A cysteine in an exposed loop, followed directly by a proline, lay at the heart of this site on a TusA-related sulfurtransferase from Proteinivoraceae. The binder was an antibody Fv.

Target sequence: MRKLDARGLACPEPLLMFKRELDLGGSFQLTVDSNVAKENISRFCNSKGVKYQLEEEGAEYTFKVGS

Starting Fv: VH: QVQLVQSGAELKKPGSSVKVSCKASGYTSTYYTMNWVKQAPGQGLEWIGRIITRFDETHYNQDFKDKATLTVDKSTNTAYMELSSLRSEDTAVYYCARQGPDDTYDWGQGTLVTVSS VL: DIQMTQSPSTLSASVGDRVTITCKASENIFGSLSWYQQKPGKAPKLLIYGATYLHTGVPSRFSGSGSGTDFTLTISSLQPDDFATYYCGQFADYPLTFGQGTKVEVK

Folding the sequences together gives this model.
């Protein structure tokens, strides 16, 4: 499972990273540390029918796709 | 608390270049993105580009790709924008704007660059 | 490029009025939109980030709403300090782009 770290990155970088990994297919996870990035990735997934699990730990959010 | 202080106003002749500085203070993280924005007299805001200091990555608006060069000196926490081959249409106030991971923005006070023959 | 179109370009209002400024994106930007206030001779000042989040120190009479392509900045009761030019800016994709601005002036 690929593990991507988008903490400390300003938009649009976290969503662009997520889209690139999604296009590769298979399983991955991506961690962000902002509410805006978390909300935008969630909205993107919902609009495209992408299934994901979201884990919250402190101020960090981890999206898991394909697991 | 982050504070951005830009270098002073510049009066330049056509064909010359200028380097505008933007010094960050109160800054505790190495993870930030510095944007540069142009505002011509009486006009709106136009994004020039950004530098992502964590990765030394730059992204330019295509309209400024051959005009602006963005750099950062991490040792002094100072970002720079160099404008080359100055023309009268480059007359504007130039802002630096720091974008944190929560997508908030802090703006510098602006630097007026006047290009006049 | 994502185009940002603000309405109106100029708005005349009185103290106490409810002011609504709209911003429309040419494609889905989700919530990747900020609102800025700018007074003559001053740098822009962040009001709202992520479409709806009020920035620290901004009066609660300011609010942002919208998602996707249609966004609104509302001032519930205009104060003398609120006469300014307002910009939206998107950060959903490169190049980053701004609306053309809305000048709120004394009626």

Every structure and every effect of a substitution was inferred from computational predictions, not measured. Antibody residues are marked HC or LC and numbered sequentially along each chain; unmarked residues belong to the target.

In the starting model, HC R50, HC Q99 and HC D103 all hydrogen-bonded to the backbone of C11. The heavy chain also covered the preceding loop, R7 to A10, while the light chain lay against helical residues including E13, L15, V36, N40 and F44. Each design was built on the best one so far, the parent, and compared with it.

Our calculations indicated that LC S32M with LC F91Q favored complex formation. The serine in CDR-L1 had only hydrogen-bonded to N40, whereas methionine packed against C11, P12, L15 and N40. The glutamine in CDR-L3 kept the phenylalanine's contact with C11 but gave up V36. A flexible, greasy side chain filling this largely nonpolar patch seemed the likelier source of the gain, although the two changes were not separated. This design became the parent.

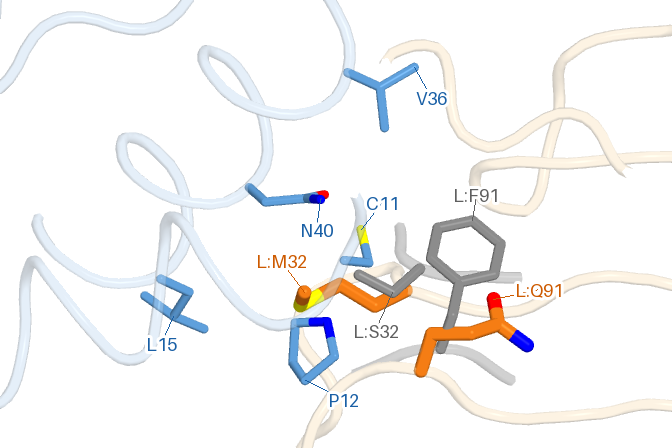
LC S32M and LC F91Q near C11, P12, L15, V36 and N40, with old side chains gray, new ones orange and target residues blue. Dashes in these pictures mark polar contacts in a single prediction; a bond that most other predictions lack is treated as absent in the text.

Given HC D102S and LC G31L, the model expected essentially unaltered binding. Serine in CDR-H3 only grazed S34 and V36, as aspartate had. Leucine added packing on E39 and R43 and a backbone hydrogen bond to N40, but HC Q99 lost its bond to C11, LC F30 its bond to R43, and LC M32 its contact with L15. Gains and losses may have cancelled, and the parent stayed.

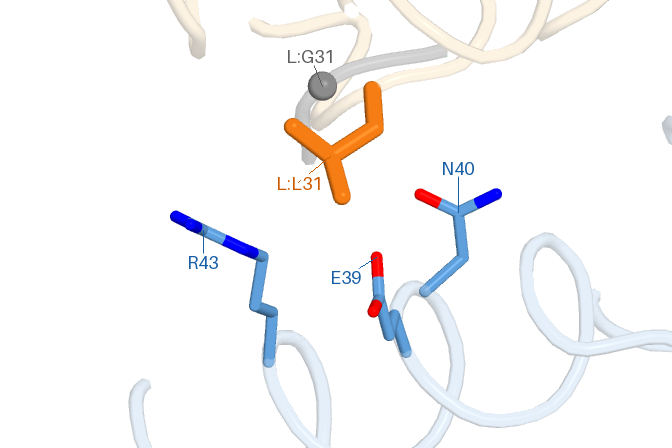
LC G31L beside E39, N40 and R43.

With HC D102V and LC Y94V applied, predicted binding was sharply reduced. The CDR-L3 tyrosine had packed on P12, E13 and L16 and hydrogen-bonded to E13, and neither valine held any steady contact. HC R50 also left the C11 backbone for a salt bridge with E13. Since HC D102 had contributed so little contact, I suspected mainly the loss of the tyrosine's reach and hydroxyl.

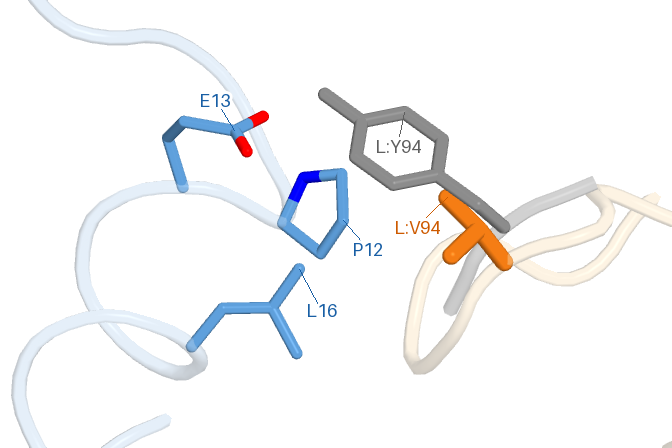
LC Y94V with P12, E13 and L16.

HC P101F with LC Y53F was calculated to disfavor the complex. Phenylalanine in CDR-H3 packed on G8 and D33, but the proline's backbone hydrogen bond to S34 disappeared. In CDR-L2, removing the tyrosine hydroxyl cost the bond to E39 and left a ring that merely brushed N35. Both changes gave up hydrogen bonds along a polar edge of the site, which probably explained the decline.

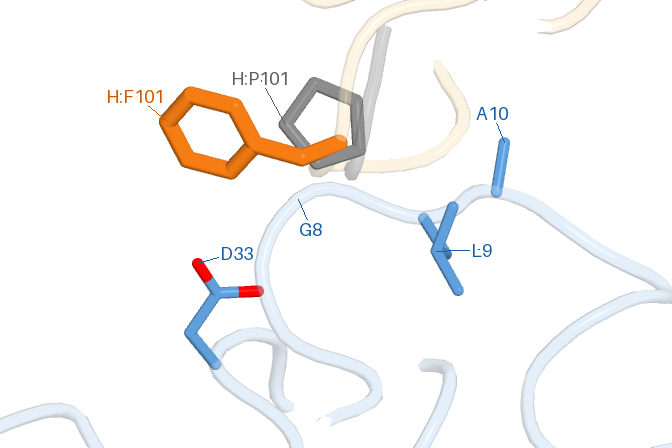
HC P101F near G8, L9, A10 and D33.

For HC P101K with LC F30Y, the model expected improved binding. Lysine preserved the G8 packing and the S34 backbone bond, and it added a salt bridge to the acidic D33. Tyrosine in CDR-L1 kept the phenylalanine's interactions with R43 and F44 and extended them to L15 and S47. Either could have helped, since each added contacts without surrendering old ones. Both were carried into the new parent.

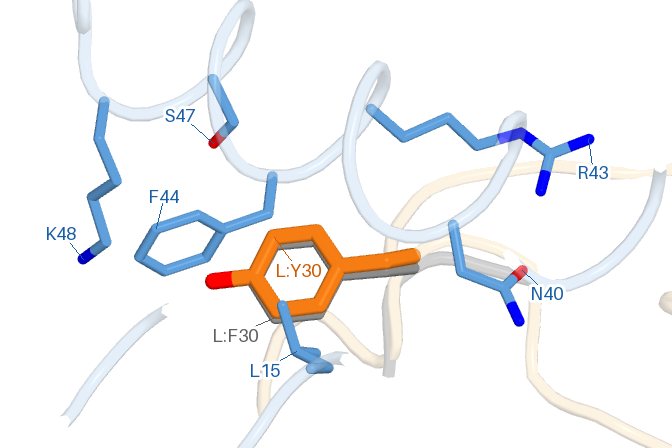
LC F30Y among L15, N40, R43, F44, S47 and K48.

Once HC Q99F and LC A92W were introduced, predicted binding fell steeply. Glutamine in CDR-H3 had packed on A10 and bonded to the C11 backbone, and phenylalanine scarcely reached either. Tryptophan in CDR-L3 gained L15, K19 and F44, which alanine had not reached. Meanwhile HC R50 let go of C11, and HC R54 lost a salt bridge to D5. The extra bulk may have unseated the heavy chain from the cysteine loop.

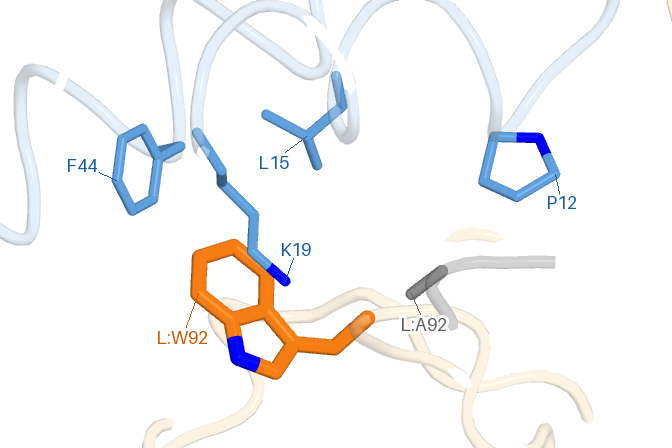
LC A92W against P12, L15, K19 and F44.

The calculations indicated that HC Q99L with LC G31N disfavored binding. Leucine still packed on A10 but, like phenylalanine, had no polar group to offer the C11 backbone, and HC R50 again lost its bond there. Asparagine gained packing and a hydrogen bond at R43, while LC Y30 lost its own bond to that residue. The two replacements of HC Q99 together suggested that its amide was worth keeping.

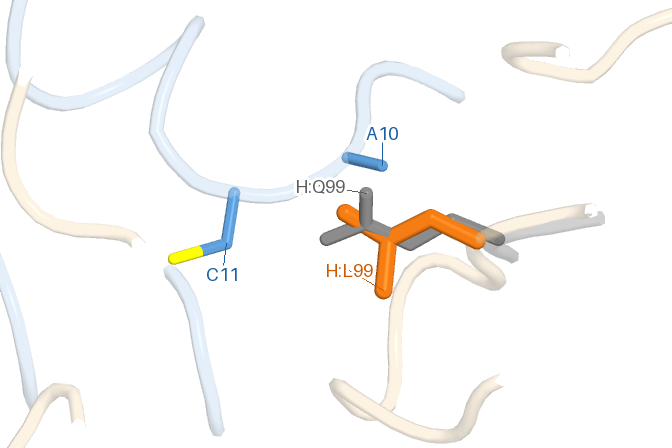
HC Q99L next to A10 and C11.

Given HC G100T and HC Y105W, both in CDR-H3, the expectation was improved binding. Threonine only skimmed A10, as glycine had, and neither aromatic residue made steady contact with the target. HC D103 even lost its hydrogen bond to C11, and LC Y53 its packing on V36. The contacts did not explain this gain, though an effect on the loop's shape was conceivable. The design became the parent.

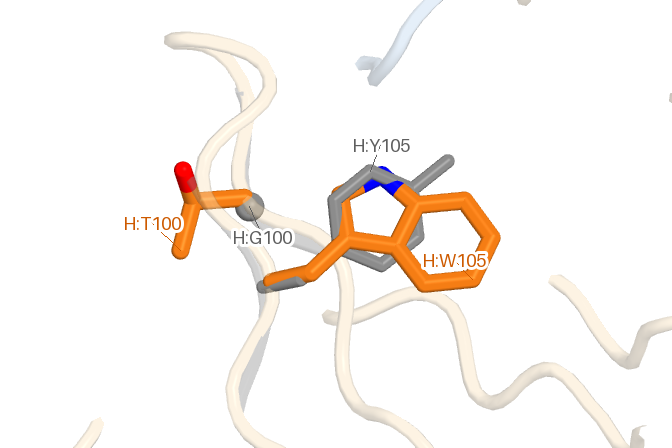
HC G100T and HC Y105W, with no target residue close enough to be drawn.

With HC I52Y and HC D103I, binding was presumably reduced. Tyrosine in CDR-H2 exchanged the isoleucine's packing on E13 for contact with L9 and a bond to the A10 backbone. Its neighbors lost their hold, HC R54 on D5 and R7, and HC F55 on L9, which suggested crowding. The isoleucine in CDR-H3 also failed to keep the aspartate's contact with C11.

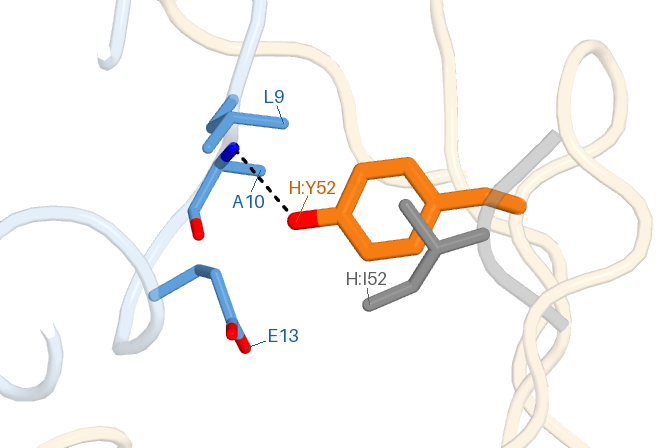
HC I52Y with L9, A10 and E13.

LC Y30R with LC Y53S was computed to disfavor complex formation. Arginine still packed on R43 and F44, but it lost L15, S47 and the backbone bond to R43, and it brought a positive charge close to K19. Serine made no steady contact where tyrosine had bonded to N35 and E39. Taken with LC Y53F, this suggested that the position needed both length and a polar tip.

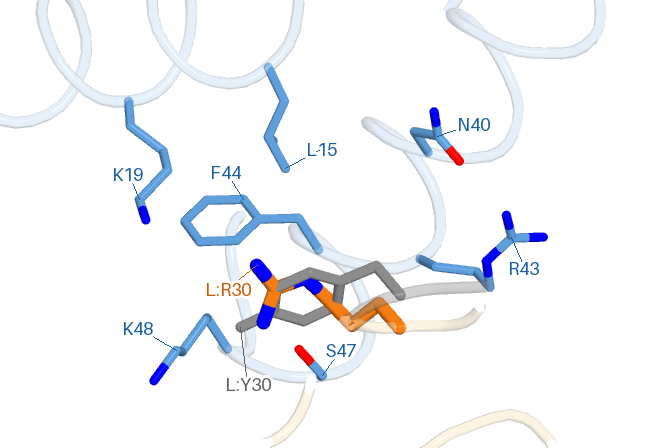
LC Y30R amid L15, K19, R43, F44 and S47.

For HC F55I with LC Y94H, the model expected about the same binding. Isoleucine in CDR-H2 weakened the packing on L9. Histidine covered less surface than tyrosine, losing L16, yet it kept P12 and the hydrogen bond to E13. That bond, which valine could not make, may have been the more valuable part of the tyrosine's contribution. The parent was retained.

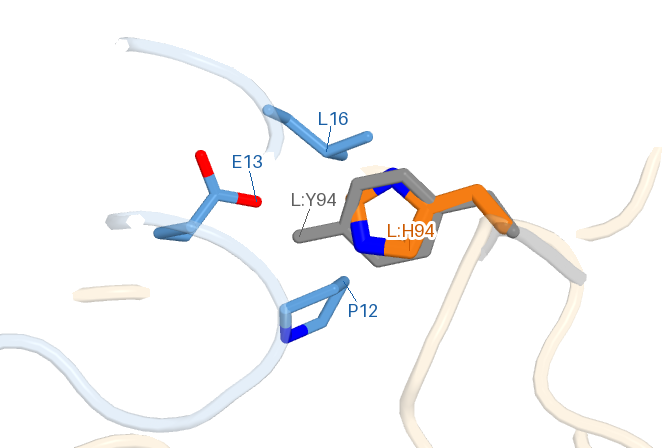
LC Y94H facing P12, E13 and L16.

With LC G31K and LC Q91R applied, predicted binding was maintained. Lysine packed on R43, which glycine had hardly reached, at the price of bringing like charges together. Arginine loosened the glutamine's contact with C11. HC R50 again moved from C11 to E13, so that switch alone was probably not what had hurt earlier designs. Neither substitution was kept.

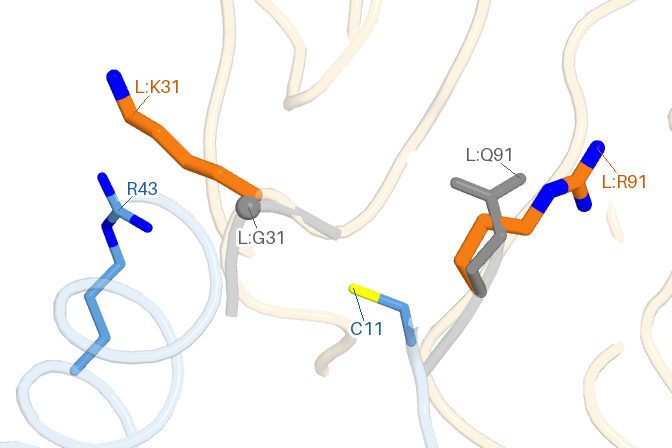
LC Q91R and LC G31K near C11 and R43.

Our calculations found HC R54K with HC K101R roughly neutral. Lysine in CDR-H2 kept the bond to the R7 backbone but lost the D5 salt bridge, which therefore looked dispensable. Arginine reproduced the D33 salt bridge, the G8 packing and the S34 backbone bond, so either basic residue seemed to suit HC position 101. The parent stood.

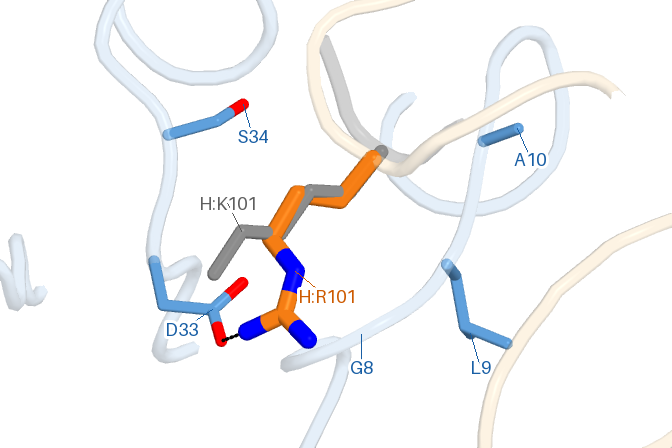
HC K101R with G8, D33 and S34.

Given HC D102E and LC Y94R, expected binding was little changed. Glutamate stayed at the margin, just brushing V36. Arginine lost the tyrosine's packing on P12, but it held L16 and replaced the hydrogen bond to E13 with a salt bridge. Like histidine, it supported the inference that this position mainly needed a polar partner for E13. The pair was not carried forward.

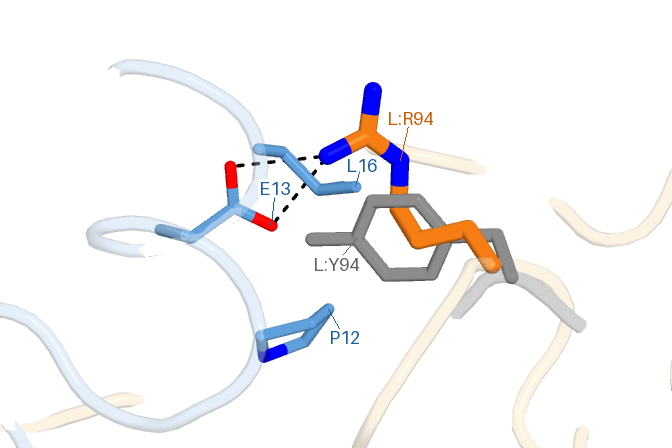
LC Y94R beside P12, E13 and L16.

With HC D103F and LC M32Q, predicted binding was greatly reduced. Phenylalanine reached A10, V36 and A37 as well as the C11 that aspartate had touched. Glutamine kept C11 and N40 but lost the methionine's packing on P12 and L15. A polar amide probably suited that patch poorly, although both hydrophobic replacements of HC D103 had now appeared in poorer designs, and the blame could not be divided.

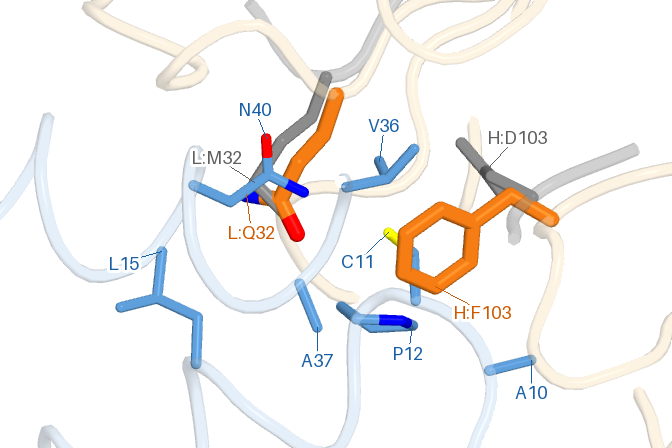
LC M32Q and HC D103F around A10, C11, P12, L15, V36 and N40.

The best design overall was the parent established by HC G100T and HC Y105W, which also carried HC P101K, LC F30Y, LC S32M and LC F91Q. It was predicted to bind far better than the starting Fv, through a confidently modelled interface.

Final Fv: VH: QVQLVQSGAELKKPGSSVKVSCKASGYTSTYYTMNWVKQAPGQGLEWIGRIITRFDETHYNQDFKDKATLTVDKSTNTAYMELSSLRSEDTAVYYCARQTKDDTWDWGQGTLVTVSS VL: DIQMTQSPSTLSASVGDRVTITCKASENIYGMLSWYQQKPGKAPKLLIYGATYLHTGVPSRFSGSGSGTDFTLTISSLQPDDFATYYCGQQADYPLTFGQGTKVEVK

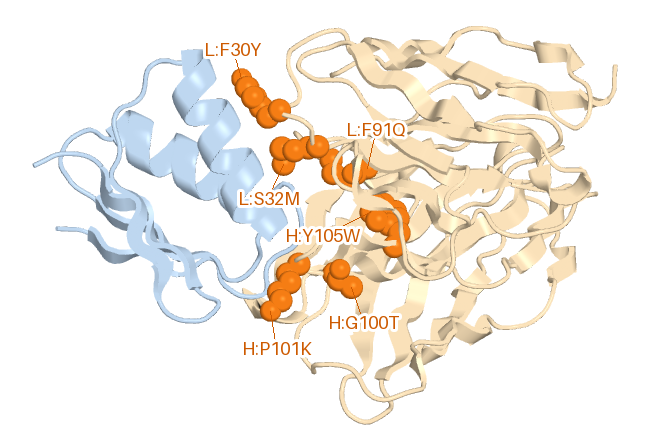
The final complex, with the target pale blue, the binder pale orange and side chains that differ from the start shown as orange spheres.

Although substitutions always came in pairs, the predictions favored a consistent arrangement: polar groups against the cysteine loop's backbone, with hydrophobic packing alongside. That meant glutamine at HC 99 for the C11 backbone, the original aspartate at HC 103, and methionine at LC 32 across C11, P12 and L15. Tyrosine was preferred at LC 30 over L15, R43 and F44, and at LC 53 for bonding to N35 and E39. The target's other acidic residues were best met by lysine or arginine at HC 101 for D33, and by tyrosine, histidine or arginine at LC 94 for E13. Threonine at HC 100 and tryptophan at HC 105 were favored together for reasons that remained unclear.

The models argued against replacing these polar partners with hydrophobic side chains, shortening LC 53 or LC 94, and placing a positive charge near K19. They also cautioned against added bulk at HC 52 or LC 92, where new contacts coincided with a looser heavy-chain hold on the cysteine loop.